# Side-chain swaps in a nanobody modelled against a Nostocales monooxygenase

The target was a monooxygenase from Nostocales, possibly a single domain of it: MGLKLLQINFPFNGPWGNEMAQAYSELAHKLSETPGLLCKIWIENPNYGETGGIYLFEDTSSLDTFLTEHITRLKSFGIENISAKQFDVNEQLTQITGEKLNWGTFSS

The starting binder was this nanobody, numbered sequentially along its chain: QVQLQESGGGLVQAGGSLRLSCAASGRTSTLQILGWFRQAPGKEREFVATILSKNDFTYYTDSVKGRFTISRDNAKNTVYLQMNSLKPDDTAVYYCAASSLMTWELDDENKYSYWGQGTQVTVSS

This is the structural model for those sequences.
């Protein structure tokens, strides 16, 4: 059972930056209670009109459960052209390059 | 702060139409969702329709789909509810509601922070 990464991107019309943080703070708090989710890096690019997240999960089962629910939810809000990709994390290499982010707390 | 004021309610015969308006004022640029709820006498308030301010996506309760249309005019900070093919069961006080917080539960009244005073719609048979 190794760490799993979910990458999600989709077109987005805003809000951005501080306005996004304010508008999405309640959803972020709810997201933090997601079973098996270790971290979400919220990503945004106003110049391309795109947002999404990089999600780190402790196992495949947790990722699959979340992904099924989340894609359905995004679509039900009119979000289209969703890119969702799953990856295994190469933990040995990531440990070497992850010291500044204290990566060892995820893989120990 | 956001203030919401409904208008356009009234008495109409079954099969008729009405258009409700909700004028928003104050810090309206932060609004993420705007919608309509209604409350019939002796009943709990129920969700009718919501529009997402950023992409204009709309969501309706089943009993009004195909008959009601929510829309908005950004320049006027106004949300509309066009109600067609009205039935006596549509009789209620209609409330405009909004929030600056995005939520997955668009039909949950507890997710809406700002409310208007309501406008009465009466549909006679």
């Amino acid at each position: 059972m190794g760490l799993k990464l979910l990458q999600i991107n989709f077109p987005f019309n805003g809000p951005w930056g501080n306005e996004m943080a304010q508008a999405y703070s309640e959803l972020a708090h709810k997201l933090s209670e997601t079973p098996g989710l270790l971290c979400k890096i919220w990503i945004e690019n106003p110049n391309y009109g795109e947002t999404g997240g990089i999600y780190l999960f402790e196992d495949t089962s947790s990722l699959d459960t979340f992904l099924t629910e989340h894609i359905t939810r995004l679509k039900s809000f009119g979000i289209e052209n969703i890119s969702a990709k799953q990856f295994d994390v190469n933990e040995q290499l990531t440990q070497i390059t992850g010291e500044k982010l204290n990566w060892g707390t995820f893989s120990s | 702060q956001v203030q919401l004021q409904e208008s356009g309610g009234g008495l109409v015969q079954a099969g008729g139409s009405l258009r409700l308006s909700c004028a928003a004022s104050g810090r309206t640029s932060t609004l993420q969702i705007l919608g309509w709820f209604r409350q019939a006498p002796g009943k709990e308030r129920e969700f009718v329709a919501t529009i997402l301010s950023k992409n204009d996506f709309t969501y309706y309760t089943d009993s009004v789909k195909g008959r009601f249309t929510i829309s908005r005019d950004n320049a006027k900070n106004t949300v509309y509810l066009q109600m067609n093919s009205l039935k006596p069961d549509d009789t209620a006080v209609y409330y405009c509601a909004a929030s600056s917080l995005m939520t997955w539960e668009l039909d949950d009244e507890n997710k809406y922070s700002y409310w208007g005073q309501g406008t009465q719609v009466t549909v006679s048979s």

All structures and outcomes below are a structural model's predictions, plausible but untested by experiment.

## Round 1: F57L and S100D

With F57L in the binder's CDR2 and S100D in CDR3, predicted binding was essentially unchanged. F57 had rested against target S76, F77 and G78, whereas the smaller leucine reached only F77. Position 100 stayed at the edge of the interface, near target A23. Binder K54 traded its salt bridge to target E19 for hydrogen bonds to N13 and G14. The starting design remained the reference.

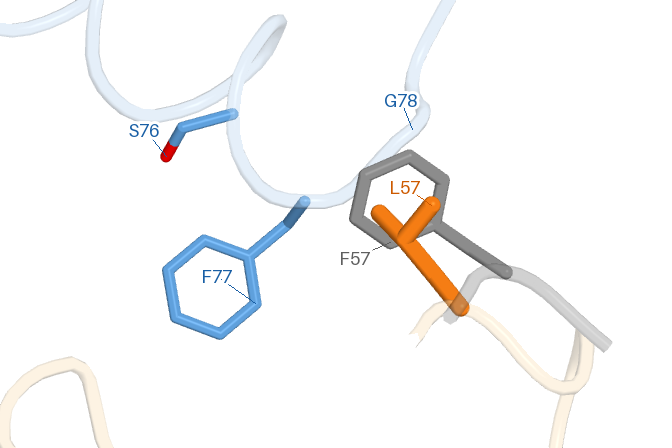
F57L beside target S76, F77 and G78, with the old side chain gray, the new one orange and target residues blue. Only one of the repeated predictions is pictured each time, with dashes for its possible hydrogen bonds; the text follows the consensus of the predictions, so the two can differ.

## Round 2: N55L and L106Y

Swapping N55L in CDR2 and L106Y in CDR3 was predicted to impair binding severely. Binder N55 had hydrogen-bonded to the backbone of target F77, and L106 had lain against that same residue. Leucine cannot form that side-chain bond, and tyrosine needs more room. Either could have mattered, but the variant could not be placed reliably on the target.

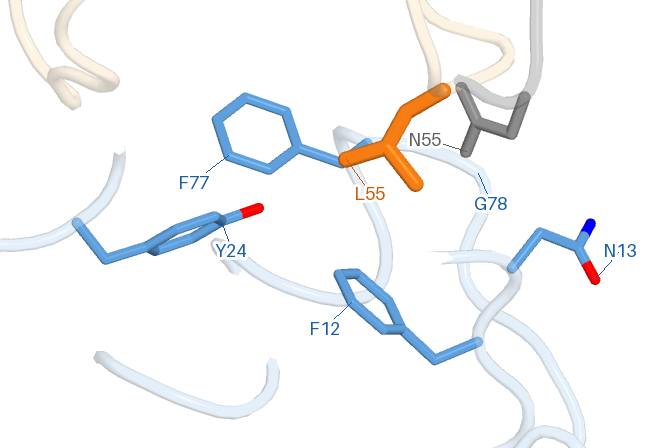
N55L with target F12, N13, Y24, F77 and G78.

## Round 3: T30S and N55W

Predicted affinity fell with T30S in CDR1 and N55W in CDR2. Serine gave up threonine's faint contact with target E19. Tryptophan leaned on target F12 and I79 instead of bonding to the F77 backbone, and binder K54 lost its contacts with G14, P15 and E19. The added hydrophobic contact apparently did not make up for these losses.

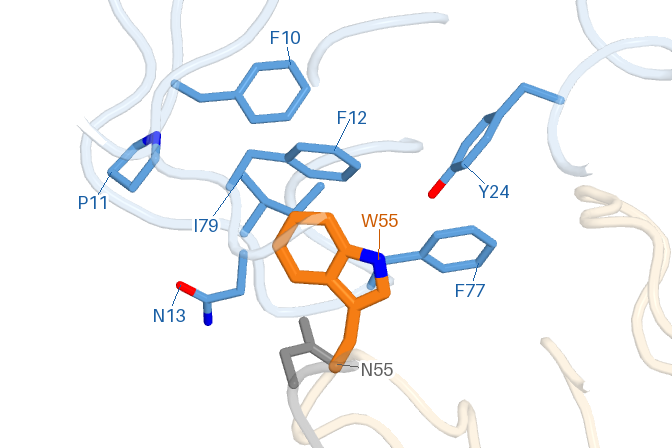
N55W among target F10, P11, F12, N13, Y24, F77 and I79.

## Round 4: S100D and T103D

The CDR3 swaps S100D and T103D made the modelled interaction much weaker, leaving no dependable pose. The original side chains had only brushed the target, S100 at A23 and T103 at L27 and F77. Since S100D had been tolerated in round 1, T103D was the likelier cause, perhaps because it brought a negative charge near target E26.

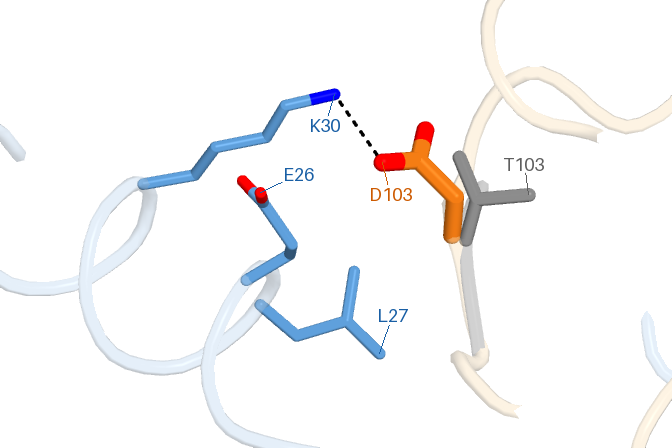
T103D near target E26, L27 and K30.

## Round 5: S100L and T103R

At the same positions, S100L and T103R were predicted to bind worse than the reference. Leucine, like serine, only grazed target A23. Arginine lay against target E26 and formed a salt bridge with it, while binder K54 lost its bridge to E19. A complementary charge pair was therefore not enough to improve this variant.

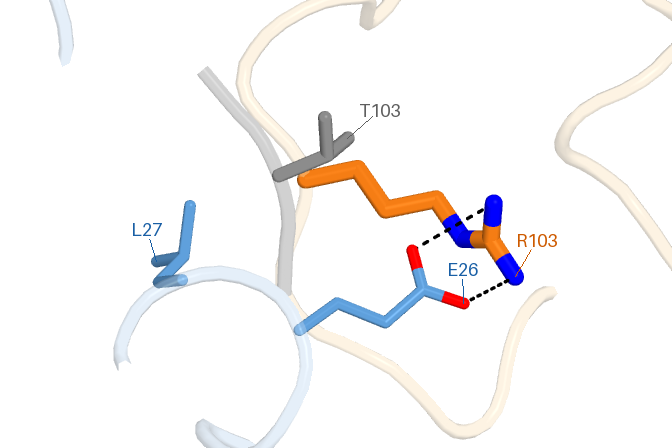
T103R next to target E26 and L27.

## Round 6: Y59R and M102F

Predicted affinity rose with Y59R in CDR2 and M102F in CDR3, and this variant became the reference. Y59 had made no consistent contact, but arginine reached target F77 and hydrogen-bonded to the S76 backbone. F102 kept methionine's main-chain hydrogen bond to target A23 and its place against Y24, L27 and F77, hydrophobic residues on two helices that plausibly suit an aromatic ring. Binder L52 and N55 lost their contacts with F77. The gain could not be assigned to either swap alone.

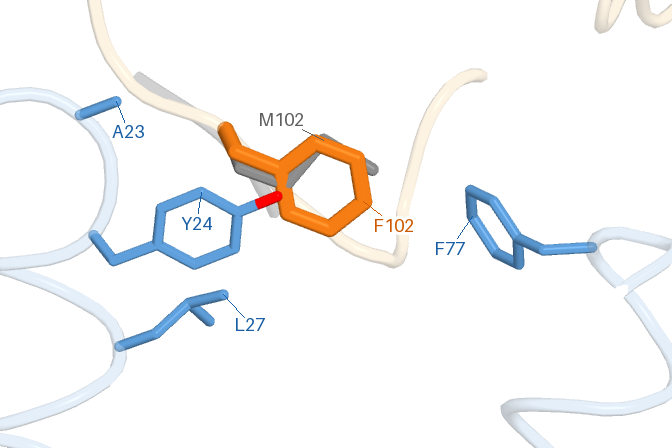
M102F among target A23, Y24, L27 and F77.

## Round 7: F57Y and F102L

Predicted binding was sharply reduced by F57Y in CDR2 and F102L in CDR3, and no credible complex emerged. Both phenylalanines had touched target F77, with F102 also meeting Y24 and L27. The shorter, branched leucine may have fitted that patch poorly, or tyrosine's hydroxyl may have been hard to accommodate.

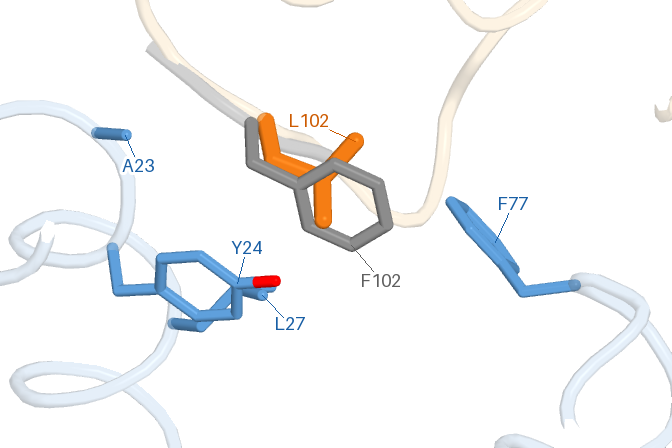
F102L with target A23, Y24, L27 and F77.

## Round 8: L101G and T103A

The modelled interaction became far weaker with L101G and T103A in CDR3. L101 had covered part of target E26, and T103 had lightly touched F77. No reliable pose was found, but removing side-chain bulk and introducing a flexible glycine may have loosened the loop that presents binder F102 and W104.

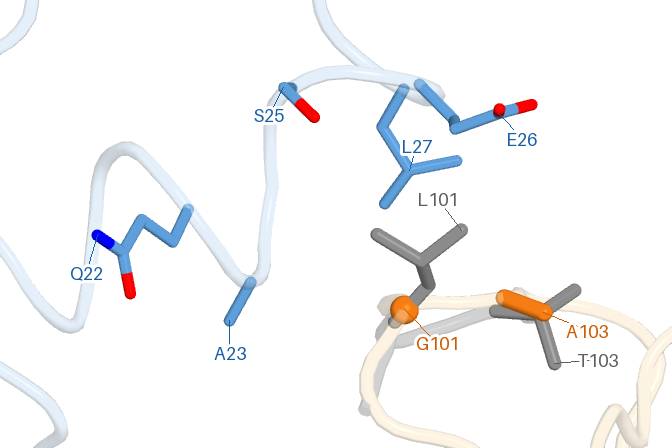
L101G and T103A, laid onto the earlier design's pose, with target Q22, A23, S25, E26 and L27.

## Round 9: F57S and W104I

Combining F57S in CDR2 with W104I in CDR3 caused a large fall in predicted affinity. W104 had spanned target L27, R73, L74 and F77, touching both helices, and F57 had also met F77. Replacing both rings with smaller side chains probably removed much of the buried surface, although the variant's position was too uncertain to show this.

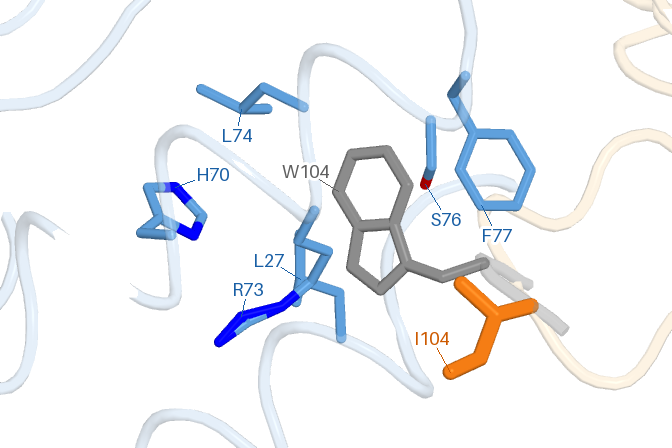
W104I with target L27, H70, R73, L74, S76 and F77.

## Round 10: K54E and F57H

The CDR2 swaps K54E and F57H were predicted to improve binding and were carried into a new reference. K54 had lain against target G14 and P15 and paired with E19. Glutamate instead settled against F12 and N13 in the same target loop, hydrogen-bonding to both the backbone and side chain of N13.

Histidine kept a ring against target F77, reached S76 and G78, and added a hydrogen bond to the S76 backbone that phenylalanine could not make. Binder L52 and N55 also regained their contacts with F77. Better polar pairing at either swapped position could have explained the gain.

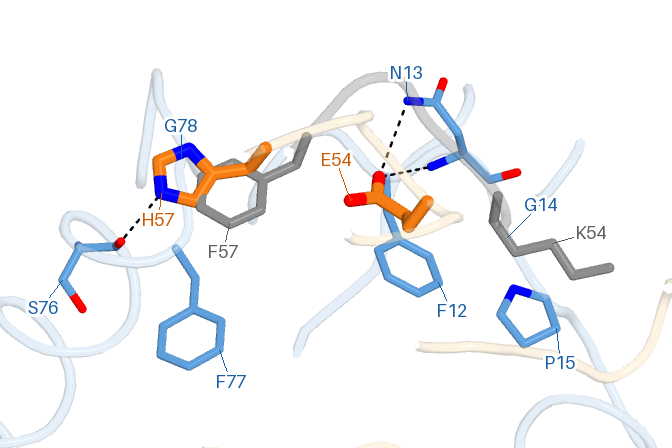
K54E and F57H with target F12, N13, G14, P15, S76, F77 and G78.

## Round 11: E54D and N55M

With E54D and N55M in CDR2, the nanobody was predicted to bind much worse. Aspartate kept the charge but lay against target G14 and P15 without the hydrogen bonds to N13, possibly because it was too short. Methionine exchanged the bond to the target's F77 backbone for contact with I79. Binder H57 also lost its close fit against S76 and G78.

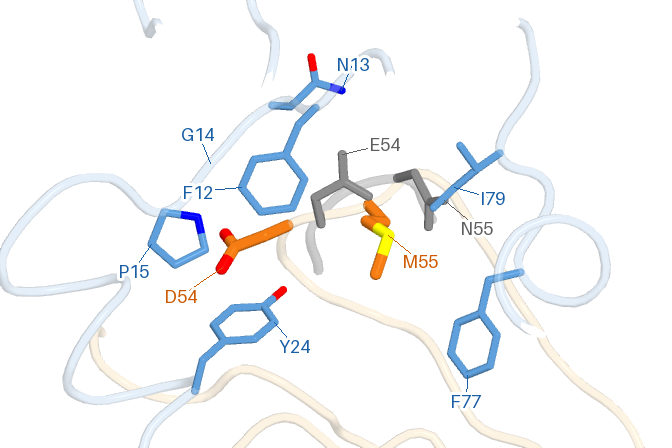
E54D and N55M with target F12, N13, G14, P15, Y24, F77 and I79.

## Round 12: W104Y and L106W

Predicted affinity dropped steeply with W104Y and L106W in CDR3. The swapped positions kept their target partners: L27, R73 and F77 for position 104, and F77 for position 106. Binder F102, however, lost contact with target L27. The altered ring sizes may have disturbed the fit, but the contacts did not explain so large a drop.

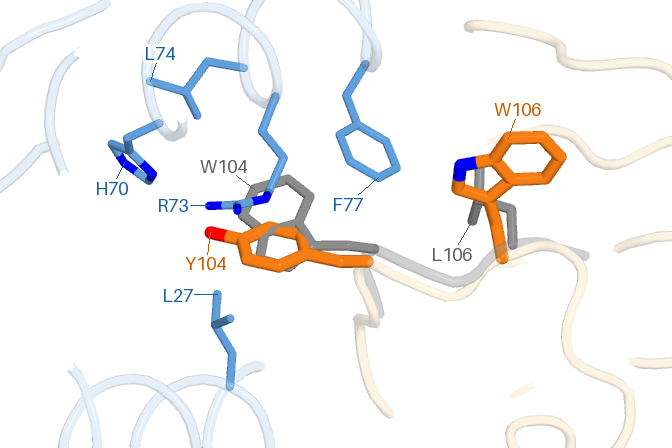
W104Y and L106W with target L27, H70, R73, L74 and F77.

## Round 13: L101V and L106I

The CDR3 swaps L101V and L106I left predicted binding about the same, and the reference was retained. Valine only skimmed target Q22, A23 and E26, where leucine had sat firmly against the latter two. Isoleucine preserved the contact with F77. Target E26 gained a hydrogen bond from binder T103 and a salt bridge from K111, but also came near the like-charged E105. These changes may have offset one another.

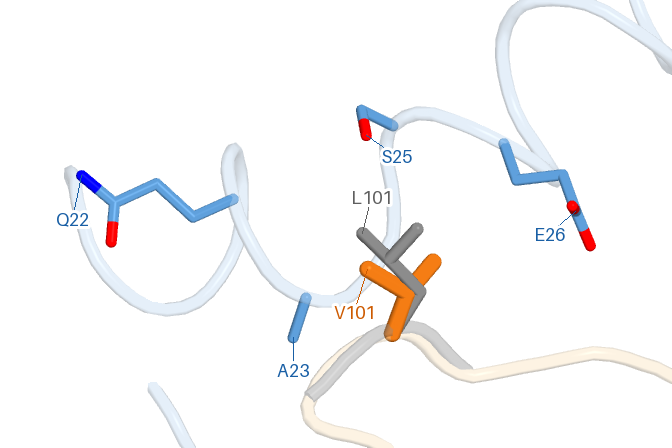
L101V beside target Q22, A23, S25 and E26.

## Round 14: E54L and F102K

Introducing E54L in CDR2 and F102K in CDR3 greatly weakened the modelled interaction, and no trustworthy pose remained. Leucine could not reproduce glutamate's side-chain hydrogen bonds to target N13. Lysine put a charge where phenylalanine had met the hydrophobic Y24, L27 and F77. Both were plausible mismatches.

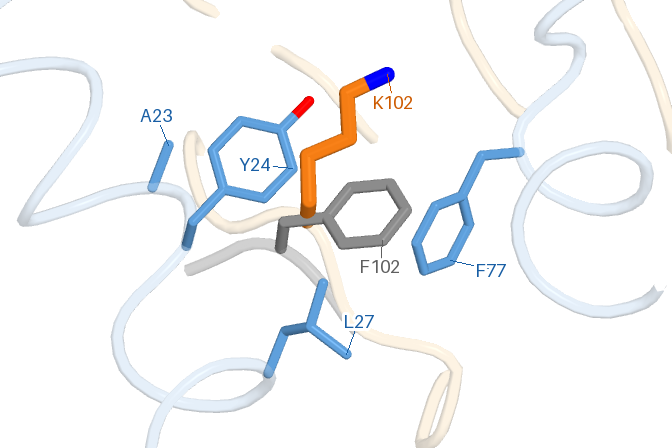
F102K with target A23, Y24, L27 and F77.

## Round 15: H57Y and S100T

H57Y in CDR2, together with S100T in CDR3, was predicted to impair binding heavily. H57 had fitted against target S76, F77 and G78 and bonded to the S76 backbone, while S100 had made only slight contact with A23. As in round 7, a variant with Y57 had no reliable placement, suggesting that tyrosine was too long for this site, though it was never tested alone.

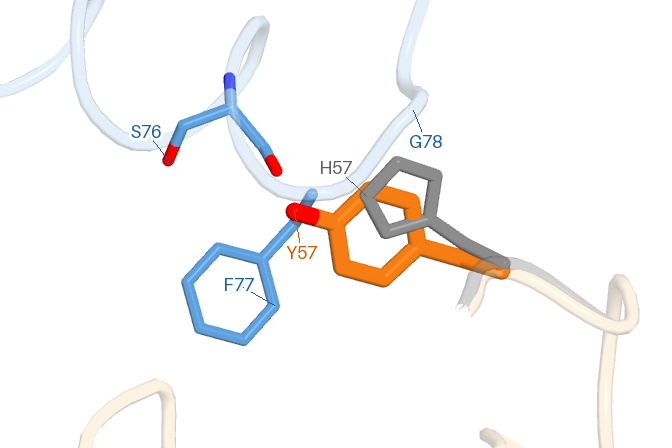
H57Y, laid onto the earlier design's pose, with target S76, F77 and G78.

## Round 16: L101Y and W104M

A large reduction in predicted binding followed L101Y and W104M in CDR3. Tyrosine touched target Q22 in place of A23 and E26. Methionine retained L27, R73 and F77 and reached K30, but binder F102 again lost target L27, as in round 12. This suggested that tryptophan's broad ring helped seat its neighbor. The polar changes around target E26 seen in round 13 also recurred.

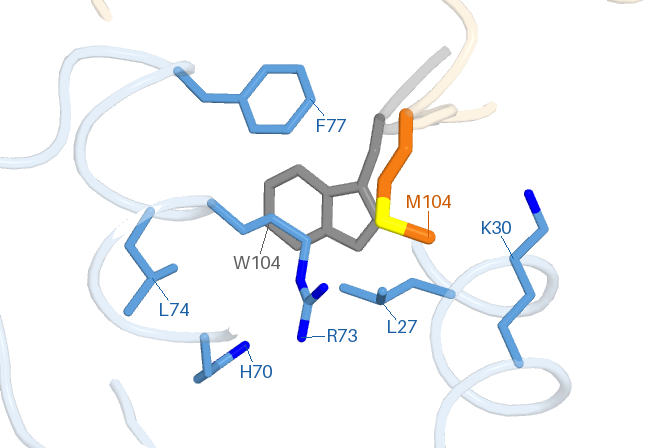
W104M with target L27, K30, H70, R73, L74 and F77.

## Round 17: E54I and L101T

The modelled interaction got weaker with E54I in CDR2 and L101T in CDR3. Isoleucine lost the hydrogen bonds to target N13 and lay loosely near F12, G14, P15, Y24 and I79. Threonine only grazed Q22, A23 and E26. The similarly shaped valine had been tolerated at 101 in round 13, so the loss at position 54 seemed the likelier cause.

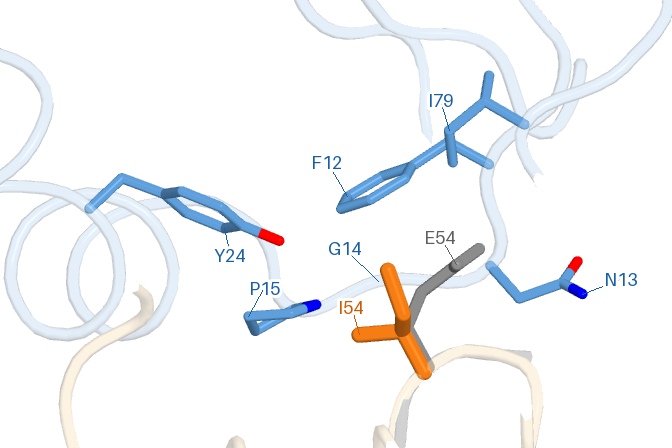
E54I near target F12, N13, G14, P15, Y24 and I79.

## Round 18: L101K and T103W

With L101K and T103W in CDR3, predicted binding improved, and the variant became the reference. Lysine gave up leucine's contact with target A23 but stayed against E26, and its long, amine-tipped chain hydrogen-bonded to S25 and the Q22 backbone. Tryptophan lay against E26, whereas threonine had only brushed F77.

Binder W104 extended to target K30 and L31, and R59 added a hydrogen bond to the S76 side chain, although H57 fitted less closely against S76. Together, the swaps appeared to engage more of the helix carrying E26.

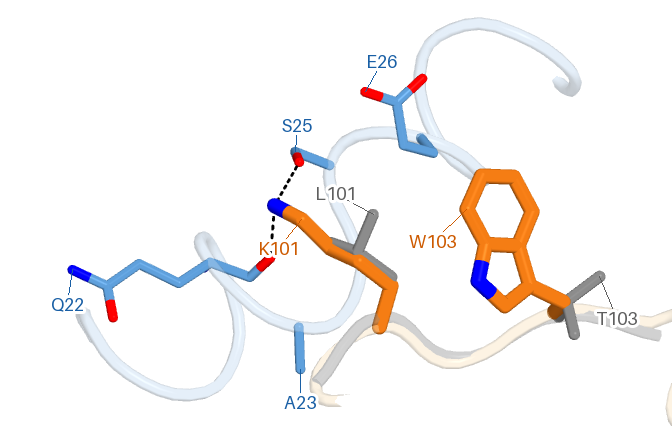
L101K and T103W with target Q22, A23, S25 and E26.

## Round 19: E54T and K101N

Predicted affinity declined with E54T in CDR2 and K101N in CDR3, so neither was kept. Threonine retained a main-chain hydrogen bond to target N13 and bonded to the G14 backbone, but lost glutamate's other bonds to N13 and its contact with F12. Asparagine still touched E26 but no longer bonded to Q22 or S25. Both replacements were polar but probably lacked the necessary reach.

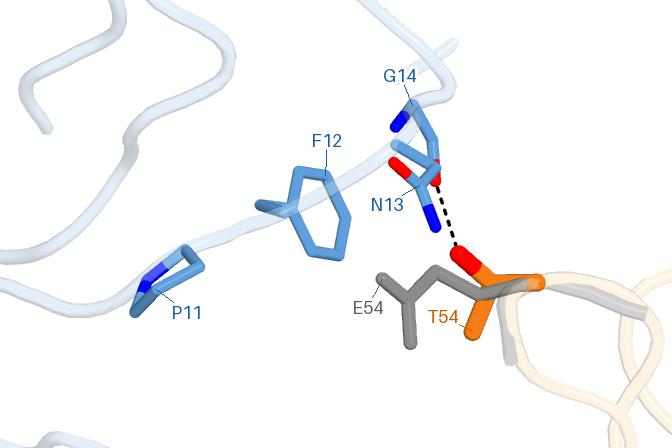
E54T with target P11, F12, N13 and G14.

## The resulting design and the target's preferences

The best design overall came from round 18 and carried K54E, F57H, Y59R, L101K, M102F and T103W. It had a confidently modelled interface and was predicted to bind far better than the starting nanobody.

Its sequence was: QVQLQESGGGLVQAGGSLRLSCAASGRTSTLQILGWFRQAPGKEREFVATILSENDHTRYTDSVKGRFTISRDNAKNTVYLQMNSLKPDDTAVYYCAASSKFWWELDDENKYSYWGQGTQVTVSS

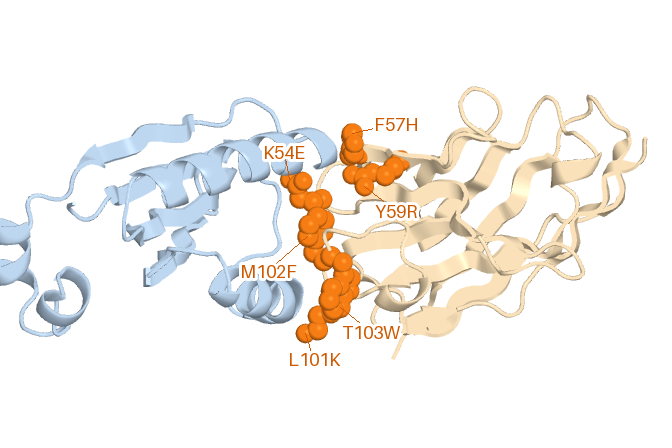
The whole final complex, with the target pale blue, the binder pale orange and side chains that differ from the start as orange spheres.

Because swaps were made in pairs, preferences at single positions remain inferences. The predictions favored a hydrophobic center built around target Y24, L27 and F77. Binder F102 and W104 supplied large aromatic rings there, while L52 and L106 added aliphatic contact with F77, and isoleucine was tolerated at 106.

Around that center, the predictions favored polar side chains of suitable length: binder E54 for target N13, N55 for the F77 backbone, H57 and R59 for S76, and K101 for Q22 and S25. Binder W103 covered target E26, E105 paired with K30, and Q32 rested on P15 and A23.

The predictions argued against shorter or nonpolar replacements for binder E54, hydrophobic residues at 55, tyrosine or serine at 57, and glycine or tyrosine at 101. They also disfavored leucine or lysine at 102, aspartate at 103, every tested replacement of W104, and aromatic rings at 106.